The target was an ASCH domain-containing protein from Lactobacillales.

Target sequence: MNQVEFYIKKFKNEHPEYTNKDIQAFAFGGGEAMASELARLVVMGEKCGTTSLYQLYKLENVEIPEVDDMSVVLDGRGNPTSIIKNTVVEVLKFKDITEHHARTEGEGDKTLDYWRNAHITFFTEAYKGRQDIKFDWESLVVFETFKVIYE

Starting minibinder sequence: MTLQEKVFKLSTELSKDPEKYKKYKEEIRKMPKEDVKALLEELEKEGYNVFDFDIDETVELIYSEDEEEKTEEQRFLVKWYIALLGLLLL

Modelled complex:
Amino acid sequence: MNQVEFYIKKFKNEHPEYTNKDIQAFAFGGGEAMASELARLVVMGEKCGTTSLYQLYKLENVEIPEVDDMSVVLDGRGNPTSIIKNTVVEVLKFKDITEHHARTEGEGDKTLDYWRNAHITFFTEAYKGRQDIKFDWESLVVFETFKVIYE
Amino acid sequence: MTLQEKVFKLSTELSKDPEKYKKYKEEIRKMPKEDVKALLEELEKEGYNVFDFDIDETVELIYSEDEEEKTEEQRFLVKWYIALLGLLLL
Repeated sequence: MNQVEFYIKKFKNEHPEYTNKDIQAFAFGGGEAMASELARLVVMGEKCGTTSLYQLYKLENVEIPEVDDMSVVLDGRGNPTSIIKNTVVEVLKFKDITEHHARTEGEGDKTLDYWRNAHITFFTEAYKGRQDIKFDWESLVVFETFKVIYE
Repeated sequence: MTLQEKVFKLSTELSKDPEKYKKYKEEIRKMPKEDVKALLEELEKEGYNVFDFDIDETVELIYSEDEEEKTEEQRFLVKWYIALLGLLLL
């Protein structure tokens, strides 16, 4: 049994209402240091949201995230740090992300300017060279709001 | 550090330092529009133009002094491109 499997089993033993819940593990961001910092912000209650491109769910032929979806947040070394549960899922245009969304996502100085800079830069790097991925101000994003339910 | 990571850092700095931003804008605008356009076309060929923004429109926004006629979104994009161009040219 690996570390993540043990963490989920411990959680379900303590919270048997979730015995049959599918819980996936993931790390935020693109690198070890960023994944660890974002995991820390989640545990501290500062990061309560995340943003993804809607078109990727379509391209990968998978459903968008839903309310009550649960995930283990990993740090940059693959260690479980918390379990989060989605409370709100919104699909909206990139240009319609608000200062409130930016504060909810909780990164950097929590401003809309920082949020836009991070997401334009991150998506450009992540999808560089992908001819099937274009985005602009009108593109749909999926904004997930979540809370920590286990540490 | 990747080019995008450097752009992120510089764009963040320019957001917090209006005098530095002004200096970068002035230096970029000294270049002919056609030279800036050619650089952006080269970056597009290399896959750096994921944000689907028309190159001609982007160049016009970069060189427009009329900040009042730009939308908030357009002012943000100009700053982001000034950071990119500053890293590549300055």

All structures and binding outcomes described here came from computation, and none was measured.

The first candidate carried F8→R in helix 1 of the binder, where the phenylalanine had rested against target residues Y114, N117, A118 and T121. This replacement weakened predicted affinity, and the starting design remained the incumbent, the best design so far. The candidate could not be placed reliably on the target, so its contacts were unknown. A flexible, charged side chain was probably a poor substitute for nonpolar packing here.

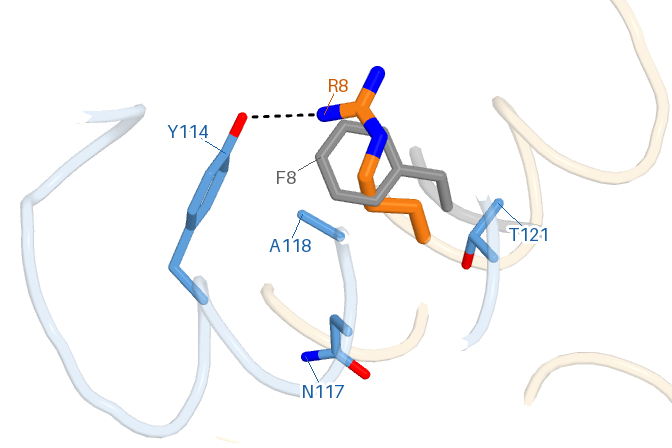
F8→R, with the old side chain in gray, the new one in orange, and target residues Y114, N117, A118 and T121 in blue. Here and below, any dashes link polar atoms that lie close in one sampled model; a bond that most other predictions lack is treated as absent in the text.

The replacement Q4→A shortened a helix 1 side chain that had touched target T121 and E125. Put simply, it made the binder stick more tightly in the prediction, and this candidate became the incumbent. A4 kept only the contact with E125. Alanine favors helices and has no flexible side chain to immobilize on binding, which may have outweighed the lost packing.

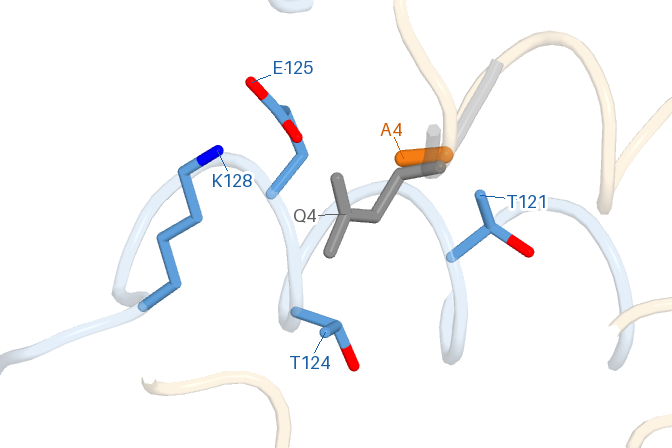
Q4→A beside target residues T121, T124, E125 and K128.

Farther along helix 1, S15→N replaced a serine that had hydrogen bonded to target D113. Following this change, the target was predicted to be bound about as well as by the incumbent, which was retained. N15 only grazed D113, and binder K79 lost its salt bridge to that residue, while binder T12 and the backbone of F8 gained hydrogen bonds to target N117. The gains and losses may have cancelled.

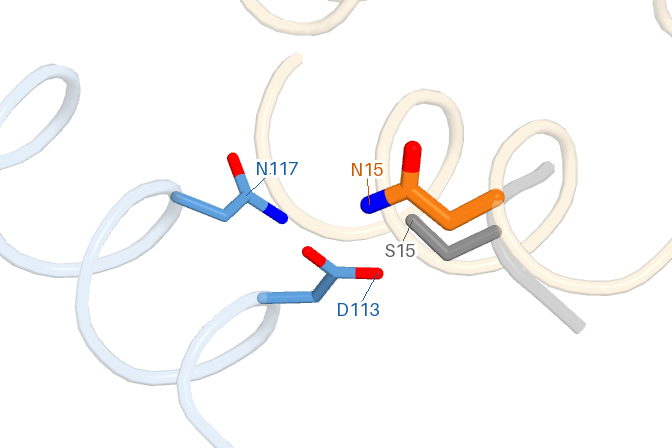
S15→N with target residues D113 and N117.

The next candidate, F8→Y, added a hydroxyl to the ring that lay against target Y114, N117, A118 and T121. The binder bearing it was predicted to stick far worse than the incumbent and was set aside. Y8 preserved the packing and added a hydrogen bond to Y114, so the contacts did not explain the loss. One possibility was that burying the hydroxyl cost more than its bond repaid.

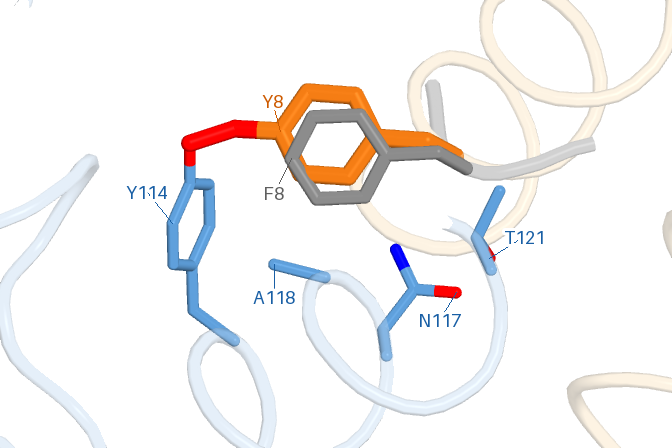
F8→Y with target residues Y114, N117, A118 and T121.

With S11→A, helix 1 gave up a hydroxyl at a position that had hydrogen bonded to target N117. The computed verdict on binding was a gain, and A11 joined A4 in the incumbent. The alanine scarcely reached N117, but binder T12 and the backbone of F8 now bonded to it, while binder S15 lost its bond to target D113. A small, helix-favoring residue may have let its neighbors engage N117 more favorably.

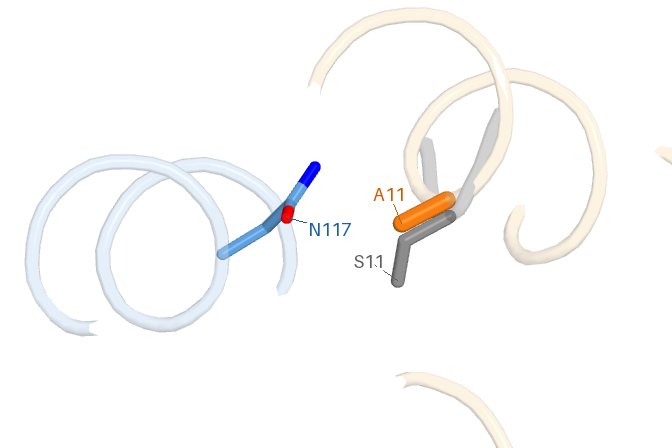
S11→A beside target residue N117.

In the binder's loop, V50→L lengthened a residue that had packed against target T124, Y127 and F135 and shared a backbone hydrogen bond with F135. The replacement improved predicted affinity and was carried forward. L50 itself only brushed T124 and F135, but neighboring N49 gained a hydrogen bond to the backbone of target R130. At target N117, packing by binder A11 and a bond from S15 replaced the bonds from F8 and T12. The benefit seemed to come from a resettling of the interface more than from leucine's own contacts.

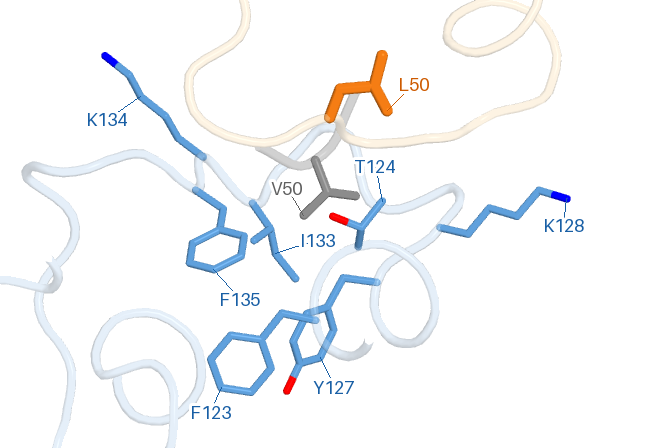
V50→L with target residues including T124, Y127, I133 and F135.

The pair E5→M/F76→S altered two binder helices. E5 in helix 1 had touched target F122, and F76 in helix 5 had spanned target D113, R116, N117, I120 and W137. In short, the pair made the modelled binder stick far less tightly, and neither replacement was kept. M5 still met F122, whereas S76 made only glancing contact with D113 and R116. Loss of the broad aromatic surface was a plausible cause, although the two effects were not separated.

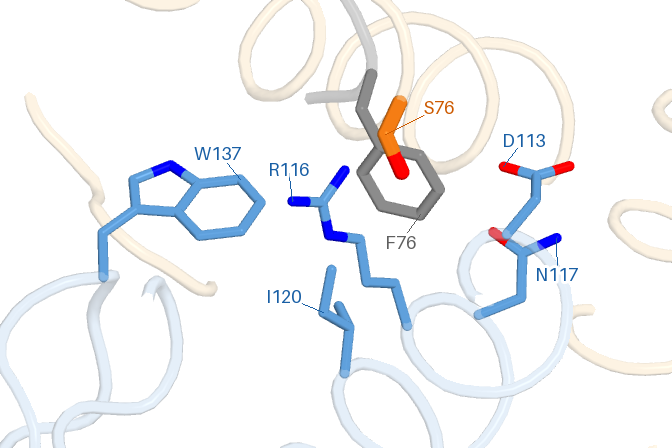
F76→S with target residues D113, R116, N117, I120 and W137.

Also in helix 5, W80→F replaced a tryptophan that had packed against target I120 and hydrogen bonded to target T121. After this replacement, the target was predicted to be bound less well than by the incumbent, so W80 stayed. F80 touched both residues but had no ring NH to donate a bond. Binder N49 also lost its bond to the backbone of target I133. The indole's shape and its donor group probably both mattered.

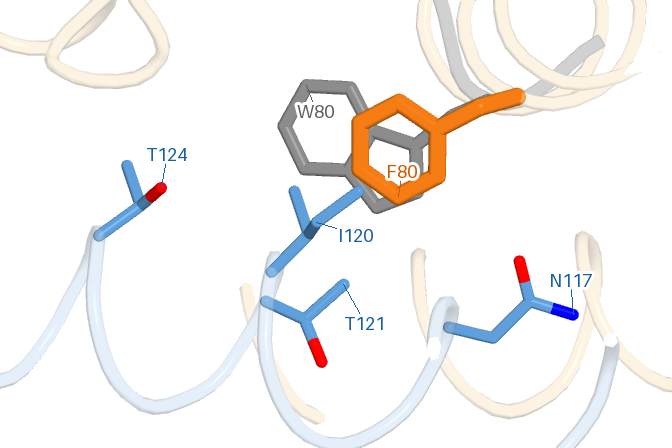
W80→F with target residues N117, I120, T121 and T124.

The candidate F8→V/S15→N changed two helix 1 positions. In the incumbent, F8 contacted target Y114, N117, A118, T121 and F122, and S15 hydrogen bonded to N117. The binder bearing both replacements was predicted to stick better and became the incumbent. V8 kept the ring's partners except F122, while N15 bonded to N117 and packed against target D113. Binder T12 gained contact with Y114 and a bond to N117. A compact valine may have let the helix seat more closely. S15→N alone had been neutral, but in an earlier incumbent, so the credit could not be assigned firmly.

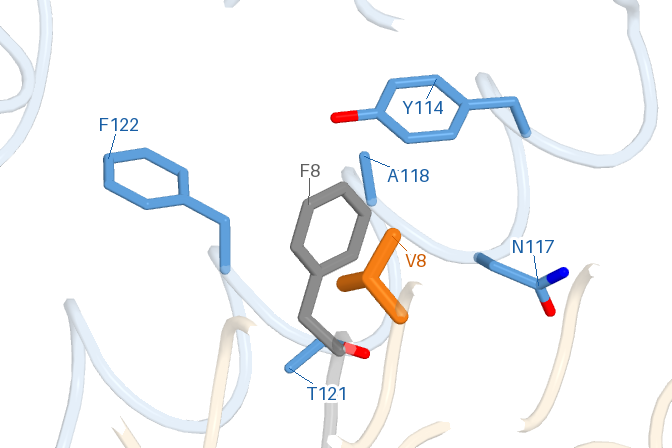
F8→V with target residues Y114, N117, A118, T121 and F122.

The replacement A11→N put an amide where a methyl group of helix 1 had rested on target N117. The computed verdict was a loss of binding, and alanine was retained. N11 touched N117 and hydrogen bonded to it, but binder V8, T12 and N15 lost their packing against target A118, Y114 and D113, respectively. Both serine and asparagine had now offered a bond here and fared worse than alanine, suggesting that the fit of the whole helix mattered more.

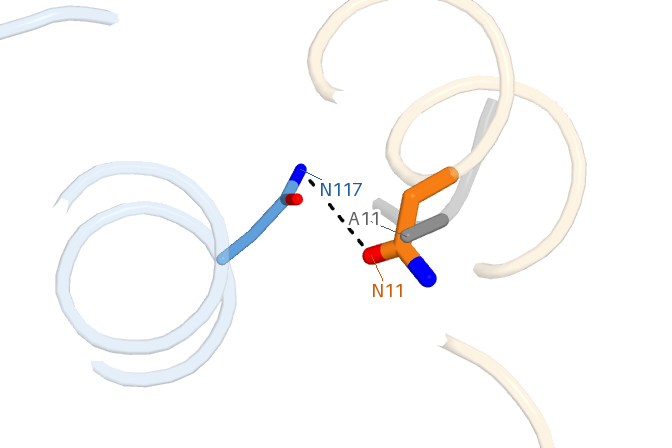
A11→N beside target residue N117.

In the candidate V7→Y, an aromatic ring replaced a helix 1 valine that had touched target T121. This greatly weakened predicted affinity, and the incumbent stood. Y7 still met T121, but in the binder's loop N49 lost its hydrogen bond to the backbone of target I133, and D52 lost its bond to target W137. The local contact did not explain so large a loss, though the added bulk may have shifted the binder.

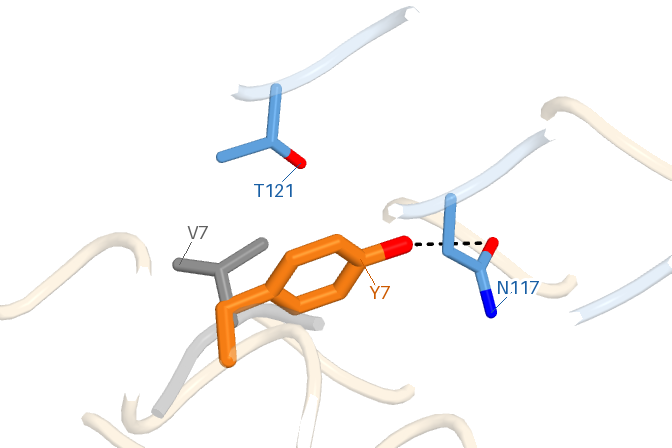
V7→Y with target residues N117 and T121.

The loop replacement D52→G removed an aspartate that had packed against target D136 and W137, hydrogen bonded to W137 and paired its backbone with that of target F135. Put simply, the modelled binder stuck about as before, and the change was not adopted. G52 kept only the backbone bond. Relief from repulsion by the negatively charged D136 may have offset the lost side-chain contacts.

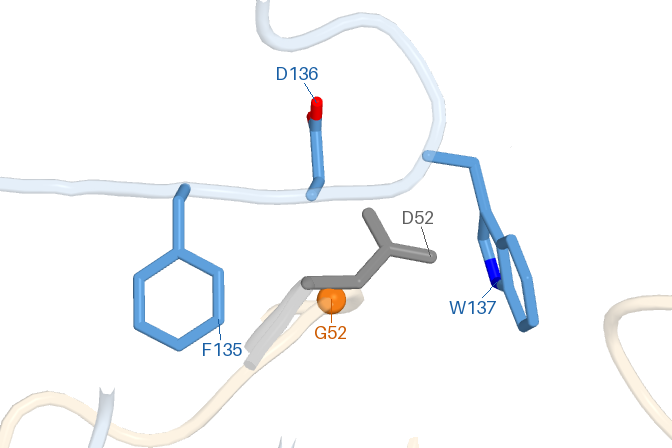
D52→G with target residues F135, D136 and W137.

The replacement F76→N put a small polar group in place of the helix 5 ring that covered target D113, R116, N117, I120 and W137. Following it, the target was predicted to be bound worse than by the incumbent, and F76 stayed. N76 reached only R116 and W137, while binder V7 lost contact with target T121 and binder N15 lost its bond to N117. This single replacement supported the inference that the ring's broad packing helped anchor the interface.

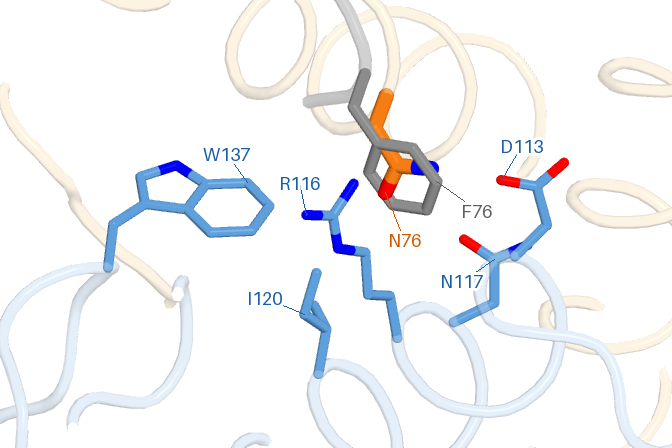
F76→N with target residues D113, R116, N117, I120 and W137.

The pair V7→S/N15→T changed helix 1 where V7 had touched target T121, and where N15 had touched target D113 and bonded to N117. The binder bearing this pair was expected to stick worse than the incumbent and was dropped. S7 hardly reached T121, and T15 kept the D113 contact without the N117 bond. Either the reduced nonpolar packing or the missing amide could have been responsible.

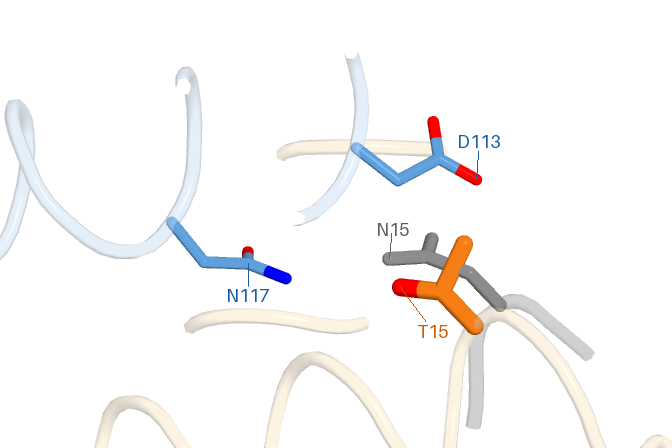
N15→T with target residues D113 and N117.

The candidate V7→A/N49→D combined a helix 1 change with a loop change. V7 had packed against target T121, and N49 had hydrogen bonded to the backbone of target Y127, R130 and I133. The binding prediction was a large loss, and the incumbent was kept. A7 had no stable target contact, D49 merely skimmed target T124, and binder G47 lost its backbone bond to target G129. Aspartate cannot donate hydrogen bonds as asparagine does, which may have released the loop, although the smaller residue at position 7 could also have contributed.

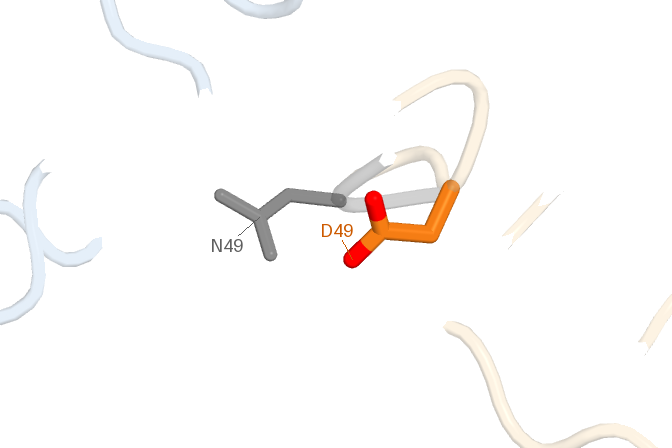
N49→D, with the previous binder superimposed on the candidate's pose.

The replacement Y48→F removed the hydroxyl from a loop residue lying against target T124 and K128. It left predicted affinity essentially as it was, and Y48 was retained. F48 kept the same partners, suggesting that the ring supplied the useful contact. Binder D52 lost its hydrogen bond to target W137, and binder E72 its salt bridge to target R116, without evident cost.

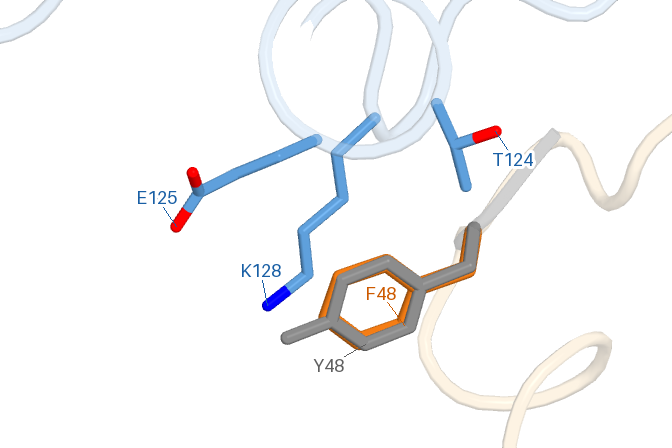
Y48→F with target residues T124, E125 and K128.

The pair F76→Y/W80→Y placed two tyrosines in helix 5. F76 had covered target D113, R116, N117, I120 and W137, while W80 had packed against N117 and I120 and bonded to target T121. In short, the pair made the binder stick far less tightly in the prediction and was rejected. Y76 bonded to D113 and touched R116 and W137, and Y80 bonded to T121, but neither packed against N117 or I120. Hydrogen bonds apparently could not make up for that packing, though neither replacement was tested alone.

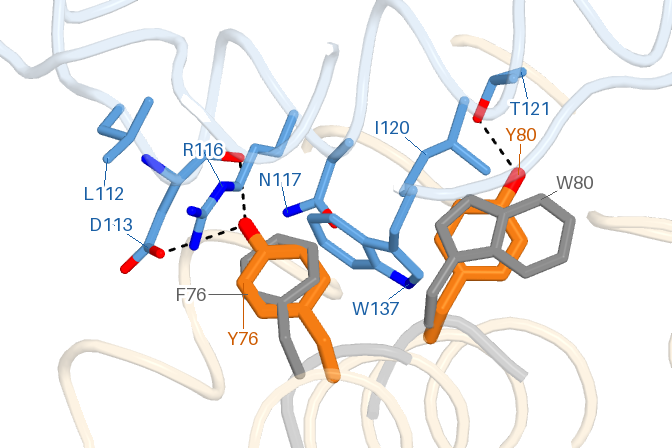
F76→Y/W80→Y with target residues including D113, R116, N117, I120, T121 and W137.

The best design overall carried Q4→A/F8→V/S11→A/S15→N/V50→L. It was predicted to bind far better than the starting design, and its interface was modelled with confidence.

Final sequence: MTLAEKVVKLATELNKDPEKYKKYKEEIRKMPKEDVKALLEELEKEGYNLFDFDIDETVELIYSEDEEEKTEEQRFLVKWYIALLGLLLL

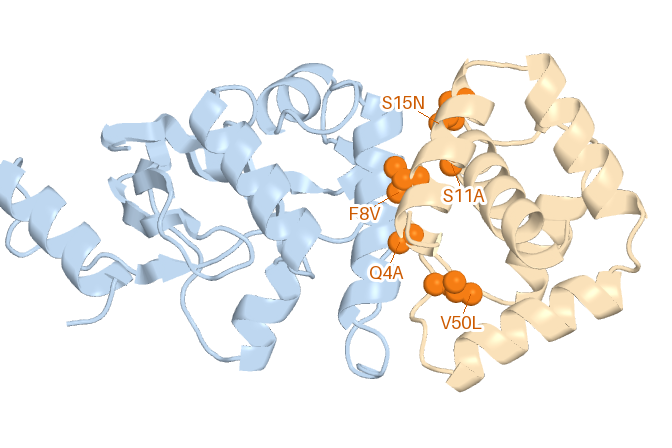
The final complex, with the target in pale blue, the binder in pale orange and the side chains that differ from the start as orange spheres.

The predictions favored a binder that met the target helix around N117 and T121 with compact side chains on helix 1: alanine at positions 4 and 11 and valine at 7 and 8, with T12 and N15 supplying hydrogen bonds to target N117. On helix 5 they favored large aromatic residues, with F76 spreading across target I120 and W137, and W80 both packing against I120 and bonding to target T121. In the binder's loop, the favored arrangement had a ring at 48, an asparagine at 49 bonding to the target backbone, and leucine at 50. Binder F51 lay among target F94, I120, F135 and W137 but was never varied, while the side chain at 52 appeared dispensable.

The predictions disfavored tyrosine at binder positions 7 and 8, arginine at 8, polar residues at 11 and 76, and a smaller ring at 80. Shrinking position 7 or making 49 acidic also fared poorly, though these were tried only in pairs. Across the candidates, an added hydrogen bond was no assurance of better predicted binding, especially when nonpolar packing was lost with it.